The target is a DUF4440 domain-containing protein from Polynucleobacter.

Target sequence: MAANQNDIEVEAELLERQSVQYIQEQNWDALEAMLDPACQFIAKSGSYDRTSAMKLMKEMNLGPVEFKDFKVTQAGDNLIVSFCIAAIEYRDGTQLSPQFSPRLSVWKTQNGQRKCIAYADLIAS

Starting minibinder sequence: SSSEILKRFKWYQMQQLIELLLRFIRFMRKIRKKSGNNGKISPRDERILSMMLRILIRMARQLAQ

Computed backbone of the complex, before any changes:
Amino acid sequence: MAANQNDIEVEAELLERQSVQYIQEQNWDALEAMLDPACQFIAKSGSYDRTSAMKLMKEMNLGPVEFKDFKVTQAGDNLIVSFCIAAIEYRDGTQLSPQFSPRLSVWKTQNGQRKCIAYADLIAS
Amino acid sequence: SSSEILKRFKWYQMQQLIELLLRFIRFMRKIRKKSGNNGKISPRDERILSMMLRILIRMARQLAQ
């Protein structure tokens, strides 16, 4: 049990870091491959399906990031991941605020691979 | 200022890289113990190692910019 908890915590952090790196690289094929076809994204601006979430992320100009406070639970074939992220993001040549804000995601296992099926951007107003 | 914020993030990126390198080393030692004499790595462990390595390389490139 303790070894399984450590293993899923490492894997979850790697999944979140890898998805952010694909955004930073603008490697959209690799990013889309991490998303389940039925995934749902929710943010302050509304809810998104896989296609509209990819469109939103392609409009990001994501710079350096910092993660903290990863917590992971396993529910059957799903990892439920919470964490905080602070990021430098550029819009029309201006830098956006780099404050930490919480995230919640769910990653299912499919054919030995993890796919994101839900992601919530919980930025406080 | 913007310059101070960028310096802060560059410092944090260095700390994150060091931490992940240490985790990579510990994970490699754990796999070496599990694999015994023939050195076979399970498909799951191979996937995790590949992910760690890709992340480490990216972080190092970002710091060099």
């Amino acid at each position: 049990m303790a070894a399984n908890q450590n293993d899923i915590e490492v894997e979850a952090e790697l999944l979140e870091r890898q998805s952010v790196q694909y955004i930073q690289e603008q490697n959209w094929d690799a990013l889309e491959a991490m998303l389940d076809p039925a995934c749902q994204f929710i943010a302050k601006s509304g809810s998104y399906d896989r296609t509209s979430a990819m469109k939103l992320m392609k409009e990001m100009n994501l710079g350096p990031v910092e993660f903290k406070d990863f917590k992971v639970t396993q529910a059957g074939d799903n990892l439920i991941v919470s964490f905080c992220i602070a990021a430098i993001e550029y819009r029309d040549g201006t830098q956006l605020s780099p404050q930490f804000s919480p995230r919640l995601s769910v990653w299912k296992t499919q054919n030995g691979q993890r796919k994101c099926i839900a992601y919530a951007d919980l930025i406080a107003s | 200022s913007s310059s101070e914020i960028l310096k802060r993030f560059k410092w944090y990126q260095m700390q994150q890289l060091i931490e992940l390198l240490l985790r990579f080393i510990r994970f490699m030692r754990k796999i070496r113990k599990k694999s015994g004499n023939n050195g076979k790595i399970s498909p799951r462990d191979e996937r995790i190692l590949s992910m760690m390595l890709r992340i480490l390389i990216r972080m190092a490139r970002q710091l060099a910019q």

All structures and changes in binding described here are computational predictions, not experimental observations.

Round 1 applies p.Arg47Leu, p.Arg54Gly and p.Gln62Tyr to the starting binder, and the result is predicted to bind more weakly. In the starting design, Arg47 forms a salt bridge with target Glu11 and a hydrogen bond to the target backbone at Gly112, while Arg54 and Gln62 hydrogen-bond to target Tyr22 and Gln24. Leucine and glycine cannot supply such side-chain bonds, but the variant has no reliable pose to show which loss matters.

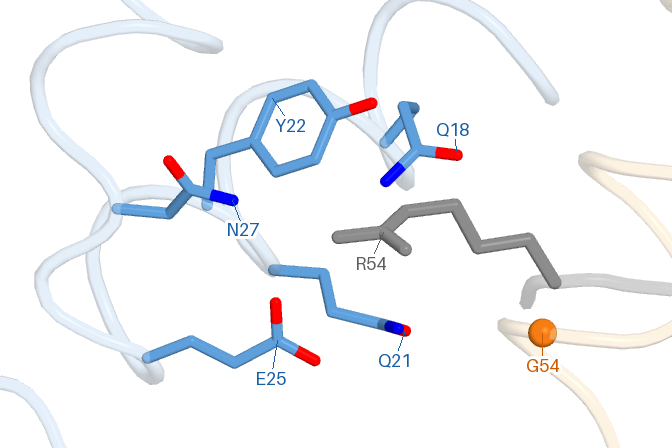
Binder p.Arg54Gly near target Gln21, Tyr22 and Glu25, with the old side chain in gray, the new residue in orange and target residues in blue. Only one of the repeated predictions is pictured each time, with dashes for its possible hydrogen bonds; the text follows the consensus of the predictions, so the two can differ.

With p.Leu6Met, p.Lys30Phe and p.Gln62Asn in round 2, the modelled interaction gets weaker. Binder Leu6 normally rests against target Ile88, and Lys30 pairs with target Asp7. Phenylalanine cannot form that charge pair, and the shorter asparagine may not reach target Gln24. Both explanations are inferences, since the variant's placement is uncertain.

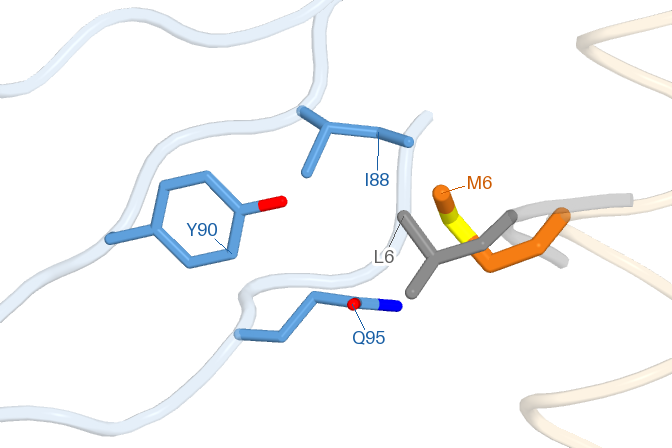
Binder p.Leu6Met beside target Ile88, Tyr90 and Gln95.

Round 3 combines p.Arg8Tyr, p.Met52Ile and p.Gln62Ser and is predicted to bind far worse. Binder Arg8 only grazes target Pro98, whereas Met52 lies against target Leu14. Isoleucine branches close to the backbone and may fit there less well, and serine has less reach than glutamine. No dependable complex emerges to test either idea.

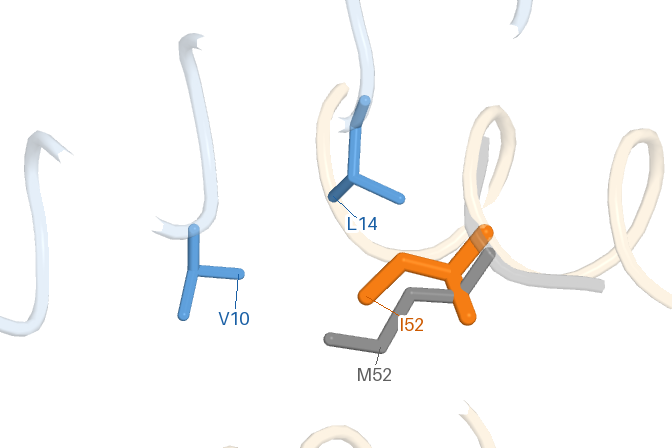
Binder p.Met52Ile with target Val10 and Leu14.

The substitutions in round 4 are p.Arg8Ile, p.Arg58Glu and p.Gln62Glu, which make the modelled interaction much weaker. Binder Arg58 lies along target Gln21 and forms a salt bridge with target Glu25. Placing glutamates at 58 and 62 near that acidic residue could introduce repulsion, although the new contacts cannot be established.

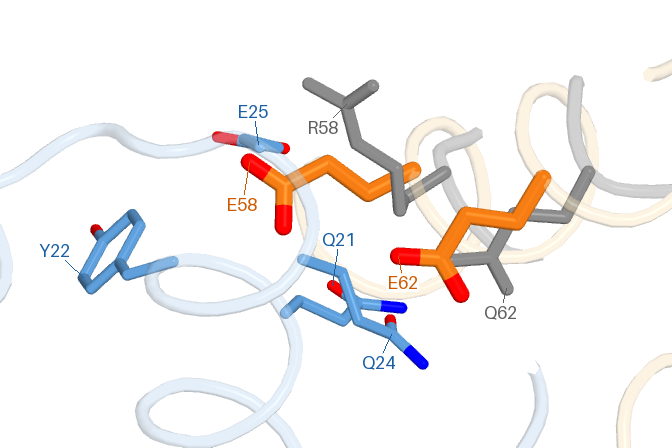
Binder p.Arg58Glu and p.Gln62Glu, overlaid on the earlier pose, near target Gln21, Gln24 and Glu25.

Round 5 tries p.Tyr12His, p.Arg23Asn and p.Lys30His, and the binder is predicted to bind much more weakly. The original residues meet target Glu66, Glu13 and Asp7 respectively, the latter two through salt bridges. Asparagine is neutral and histidine mostly so, which suggests that the first helix loses its charge match with the target. The binding geometry is unresolved.

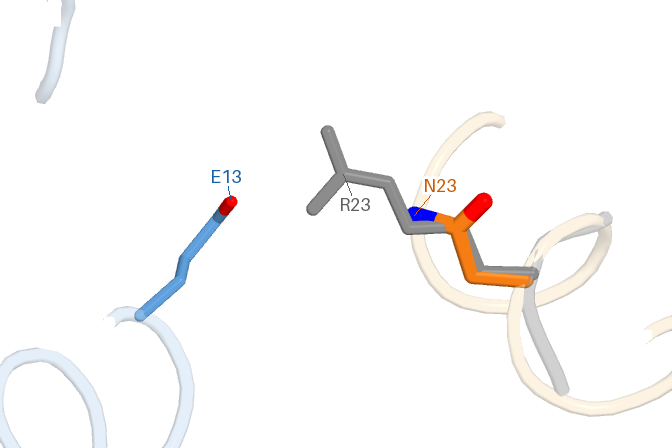
Binder p.Arg23Asn, overlaid on the earlier pose, beside target Glu13.

After p.Arg54Gln and p.Arg58Gln in round 6, the modelled interaction is far weaker. The binder gives up the arginines that bond to target Tyr22 and Glu25. Glutamine can still form hydrogen bonds, but without a trustworthy pose it is unclear whether charge or side-chain shape is at fault. The starting binder remains the best design so far.

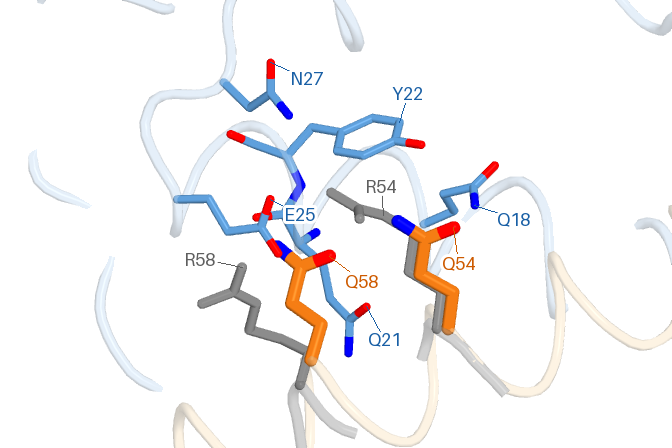
Binder p.Arg54Gln and p.Arg58Gln, overlaid on the earlier pose, near target Gln21, Tyr22 and Glu25.

Round 7 introduces p.Ile5Glu, p.Ile48Leu and p.Ile55Leu, giving a design predicted to bind much worse. Binder Ile5 contacts target Pro98, Ile48 brushes target Leu14, and Ile55 nestles among target Leu14, Arg17, Gln18 and Gln21. That enclosed site may be sensitive to leucine's different branching, but the model cannot place this variant with confidence.

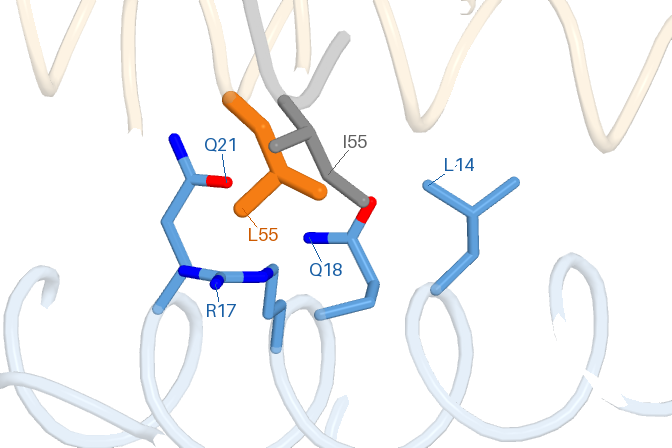
Binder p.Ile55Leu among target Leu14, Arg17, Gln18 and Gln21.

Round 8 brings p.Lys34Glu, p.Arg54Ser and p.Ile55Val, and this binder is predicted to bind more tightly. Val55 keeps the contacts of isoleucine, including a backbone hydrogen bond to target Gln21. Ser54 gives up the bond to target Tyr22 and only skims target Gln18 and Gln21, while position 34 has no lasting contact before or after. Binder Leu20 now meets target Leu14, so the smaller side chains may let the helices settle more snugly. All three substitutions are carried forward.

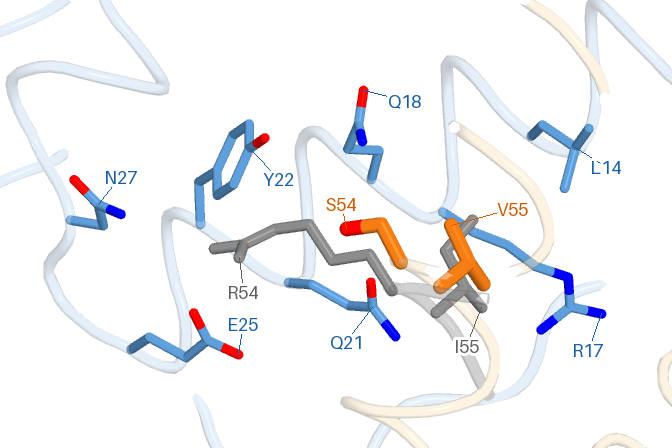
Binder p.Ile55Val and p.Arg54Ser near target Leu14, Arg17, Gln18, Gln21 and Tyr22.

In round 9, p.Ile5Val, p.Phe9His and p.Leu20Ser leave the modelled interaction much weaker than in the best design so far. Binder Phe9 covers a largely nonpolar target patch that includes Pro64, Val65, Ala86, Ile88 and Pro98, with Ile5 at its edge. Histidine there, and serine facing target Leu14, probably sacrifice hydrophobic packing, though no reliable pose confirms it.

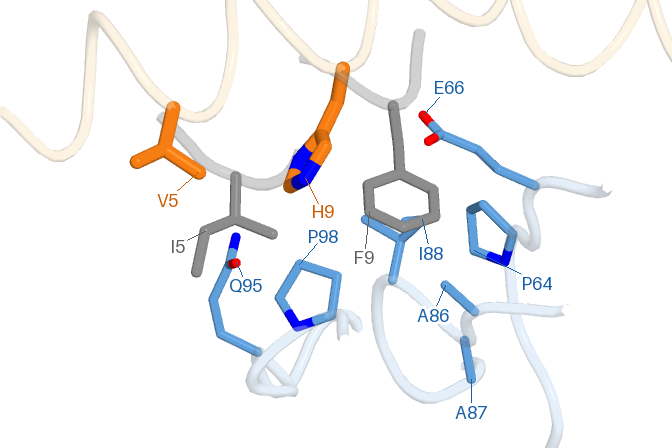
Binder p.Phe9His and p.Ile5Val near target Pro64, Ala86, Ile88 and Pro98.

Round 10 makes p.Tyr12Arg, p.Gln13Ile and p.Arg58Asn, and the design is predicted to bind better. Arg12 still lies against target Glu66 and adds a salt bridge to it. Ile13 packs against target Pro64 and Val65, which glutamine scarcely reached. Asn58 trades the salt bridge with target Glu25 for a hydrogen bond to target Gln24, so a positive charge is not essential there.

Elsewhere, binder Ser54 bonds to target Gln21, and Gln62 reaches target Pro64 and the backbone of Val65. Binder Val55 loses target Gln21, and Ile5 loses target Ile88. The gain cannot be assigned to one substitution, and all three are kept.

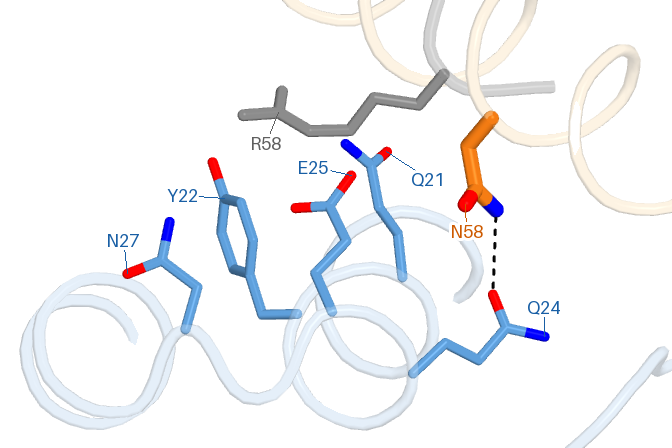
Binder p.Arg58Asn beside target Gln21, Gln24 and Glu25.

With p.Ile5Glu, p.Glu46Arg and p.Met52Phe in round 11, the modelled interaction gets stronger. Phe52 spans target Val10 and Leu14, where methionine met only Leu14, and this wider nonpolar contact is a plausible source of the gain. Glu5 leaves target Pro98 and just brushes Ser97, showing that the substitution shared with round 7 is tolerated in this setting. Position 46 makes no steady contact either way. This becomes the best design so far.

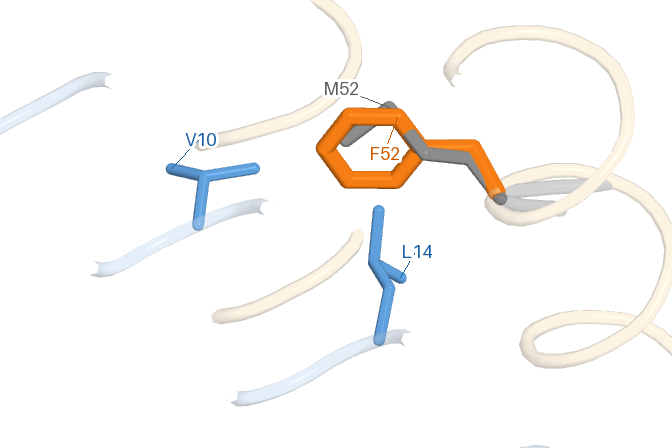
Binder p.Met52Phe with target Val10 and Leu14.

Round 12 tests p.Glu5Tyr, p.Gln16Tyr and p.Ser54Lys and is predicted to bind far more weakly. Binder Gln16 hydrogen-bonds to target Arg17 and the backbone of Phe67, an arrangement that a bulky tyrosine is unlikely to reproduce. Lysine also replaces the small serine that bonds to target Gln21. Where the variant sits is uncertain, so crowding is only a possible explanation.

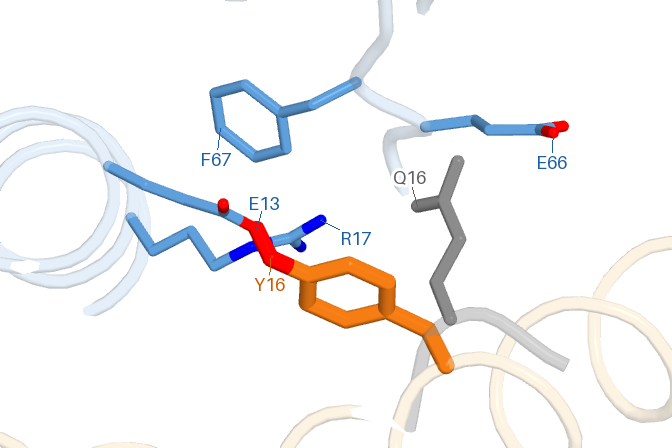
Binder p.Gln16Tyr near target Glu13, Arg17, Glu66 and Phe67.

For round 13, the substitutions are p.Ile48Arg, p.Phe52Ile and p.Asn58Thr, and the binder is predicted to bind much worse. Ile52 keeps target Leu14 but loses Val10. Thr58 hydrogen-bonds to target Glu25 instead of Gln24. Arg48 stops packing against target Glu11 and pairs with Asp7, while the salt bridges from binder Lys30 to target Asp7 and from binder Arg44 to target Glu11 disappear. The new charge pair seems to displace existing ones, and binder Leu20 also shifts from target Leu14 to Arg17.

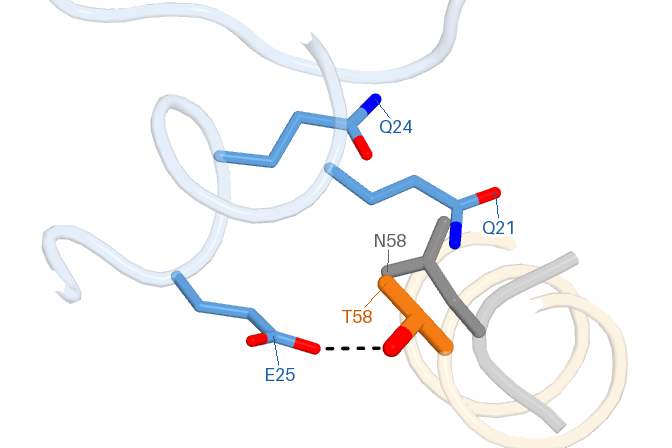
Binder p.Asn58Thr beside target Gln21, Gln24 and Glu25.

Round 14 combines p.Phe9Met, p.Arg12Lys and p.Gln62Tyr, and the modelled interaction weakens sharply. Methionine lacks the flat ring that covers the target patch around Pro64 and Ile88. Lysine keeps the charge facing target Glu66 with a different geometry, and tyrosine replaces the amide bonded to the target backbone at Val65. Any of these could matter, as no convincing pose is found.

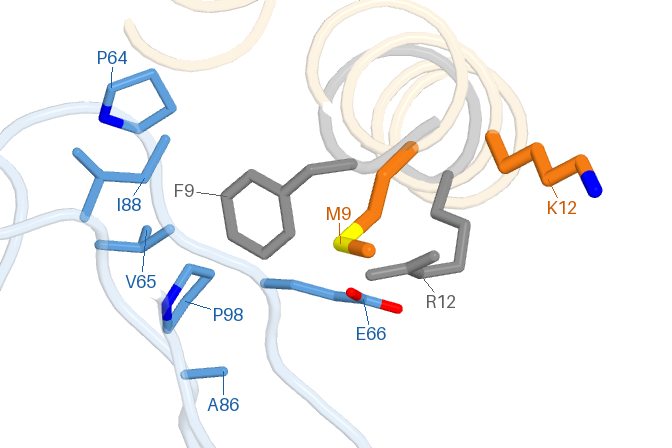
Binder p.Phe9Met and p.Arg12Lys, overlaid on the earlier pose, near target Pro64, Glu66, Ile88 and Pro98.

Round 15 makes p.Arg23Lys and p.Ile48Val, and the result is predicted to bind more tightly. Lys23 preserves the salt bridge with target Glu13, while Val48 withdraws to light contact with target Glu11 and Leu14. Binder Ile13 gains target Glu66, and Gln62 packs against target Gln24 but loses its bond to the Val65 backbone. These small shifts do not clearly explain the gain. Both substitutions join the best design so far.

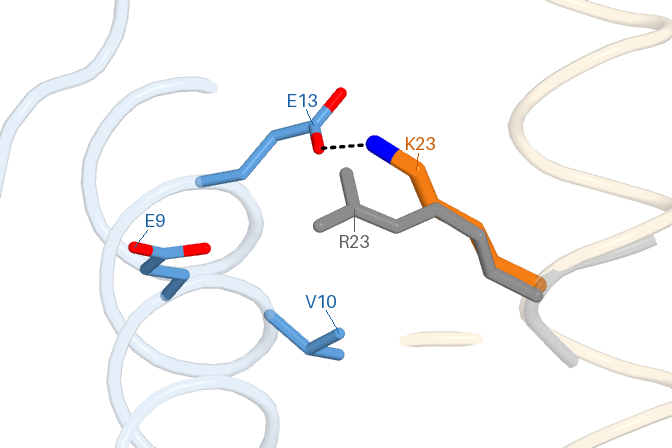
Binder p.Arg23Lys near target Glu9, Val10 and Glu13.

With p.Lys30Arg and p.Arg47Glu, the round 16 design is predicted to bind worse. Arg30 maintains the salt bridge to target Asp7. Glu47, however, makes no lasting contact, giving up arginine's bonds to target Glu11 and the Gly112 backbone. That loss probably outweighs any relief from removing a positive charge near target Arg114, which binder Arg44 now approaches instead. Binder Leu6 also loses target Ile88.

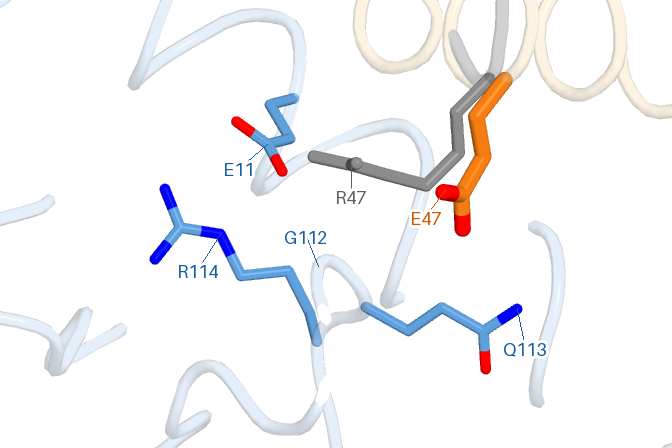
Binder p.Arg47Glu near target Glu11, Gly112, Gln113 and Arg114.

In round 17, p.Leu6Tyr, p.Gln16His and p.Leu20Glu make the modelled interaction far weaker. Glutamate puts a charge where binder Leu20 meets nonpolar target Leu14. Histidine may miss the bonds from Gln16 to target Arg17 and Phe67, and tyrosine adds bulk beside target Ile88. The variant cannot be placed reliably, so these remain inferences.

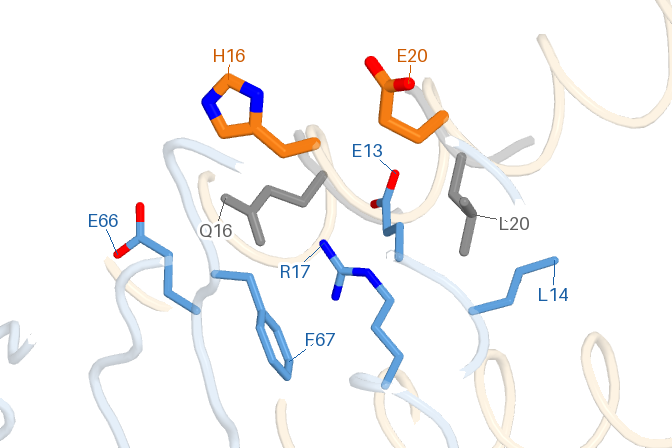
Binder p.Gln16His and p.Leu20Glu, overlaid on the earlier pose, near target Leu14, Arg17 and Phe67.

Round 18 introduces p.Phe9Tyr, p.Arg12Leu and p.Arg47Trp, and the binder is predicted to bind much more weakly. Tyr9 retains only target Pro64 and Ile88 from phenylalanine's broad footprint, perhaps because its hydroxyl suits the patch poorly. Binder Leu6 and Ile13 lose their nonpolar partners too. Leu12 touches target Glu66 without a salt bridge, and Trp47 exchanges arginine's polar bonds for packing against target Leu15, Gln113 and Arg114, which apparently does not compensate.

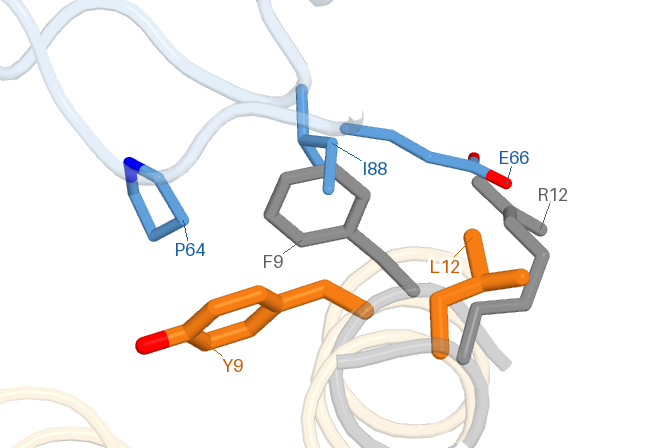
Binder p.Phe9Tyr and p.Arg12Leu near target Pro64, Glu66 and Ile88, with the old binder overlaid on the new pose.

The best design overall comes from round 15 and is predicted to bind far better than the starting binder, with a confidently modelled interface. It carries p.Ile5Glu, p.Tyr12Arg, p.Gln13Ile, p.Arg23Lys, p.Lys34Glu, p.Glu46Arg, p.Ile48Val, p.Met52Phe, p.Arg54Ser, p.Ile55Val and p.Arg58Asn.

Final sequence: SSSEELKRFKWRIMQQLIELLLKFIRFMRKIRKESGNNGKISPRDRRVLSMFLSVLINMARQLAQ

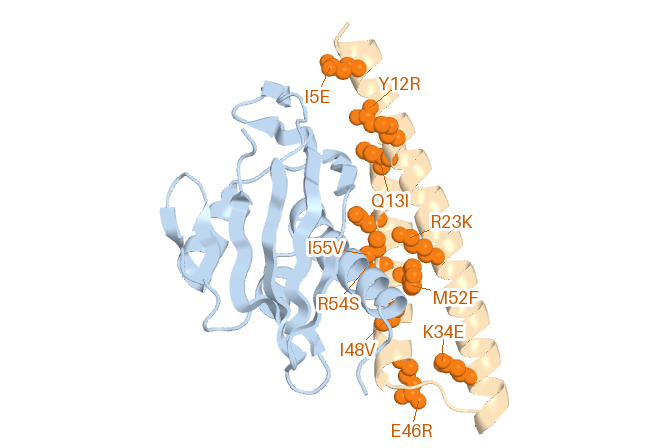
The final complex, with the target in pale blue, the binder in pale orange and side chains that differ from the start as orange spheres.

For this target, the predictions favor hydrophobic cover over two patches. Binder Phe9, flanked by Leu6 and Ile13, covers the surface formed by target Pro64, Val65, Ala86, Ile88 and Pro98. Binder Leu20, Met51, Phe52 and Val55 surround target Leu14, with the ring of Phe52 extending to Val10.

Around these patches, the predictions favor positive side chains facing the target's acids: binder Arg12 at Glu66, Lys23 at Glu13, Lys30 at Asp7, and Arg44 and Arg47 at Glu11. Neutral polar residues suit the remaining sites, with binder Gln16 at target Arg17 and the Phe67 backbone, and binder Ser54, Asn58 and Gln62 along target Gln21 and Gln24.

The predictions argue against replacing binder Phe9, Gln16, Arg47 or Gln62, making position 20 polar, removing the positive charge at 23 or 30, or putting isoleucine at 52 or arginine at 48. Every substitution was made alongside others, so these preferences rest on combinations and their modelled contacts, and no single residue's contribution is isolated.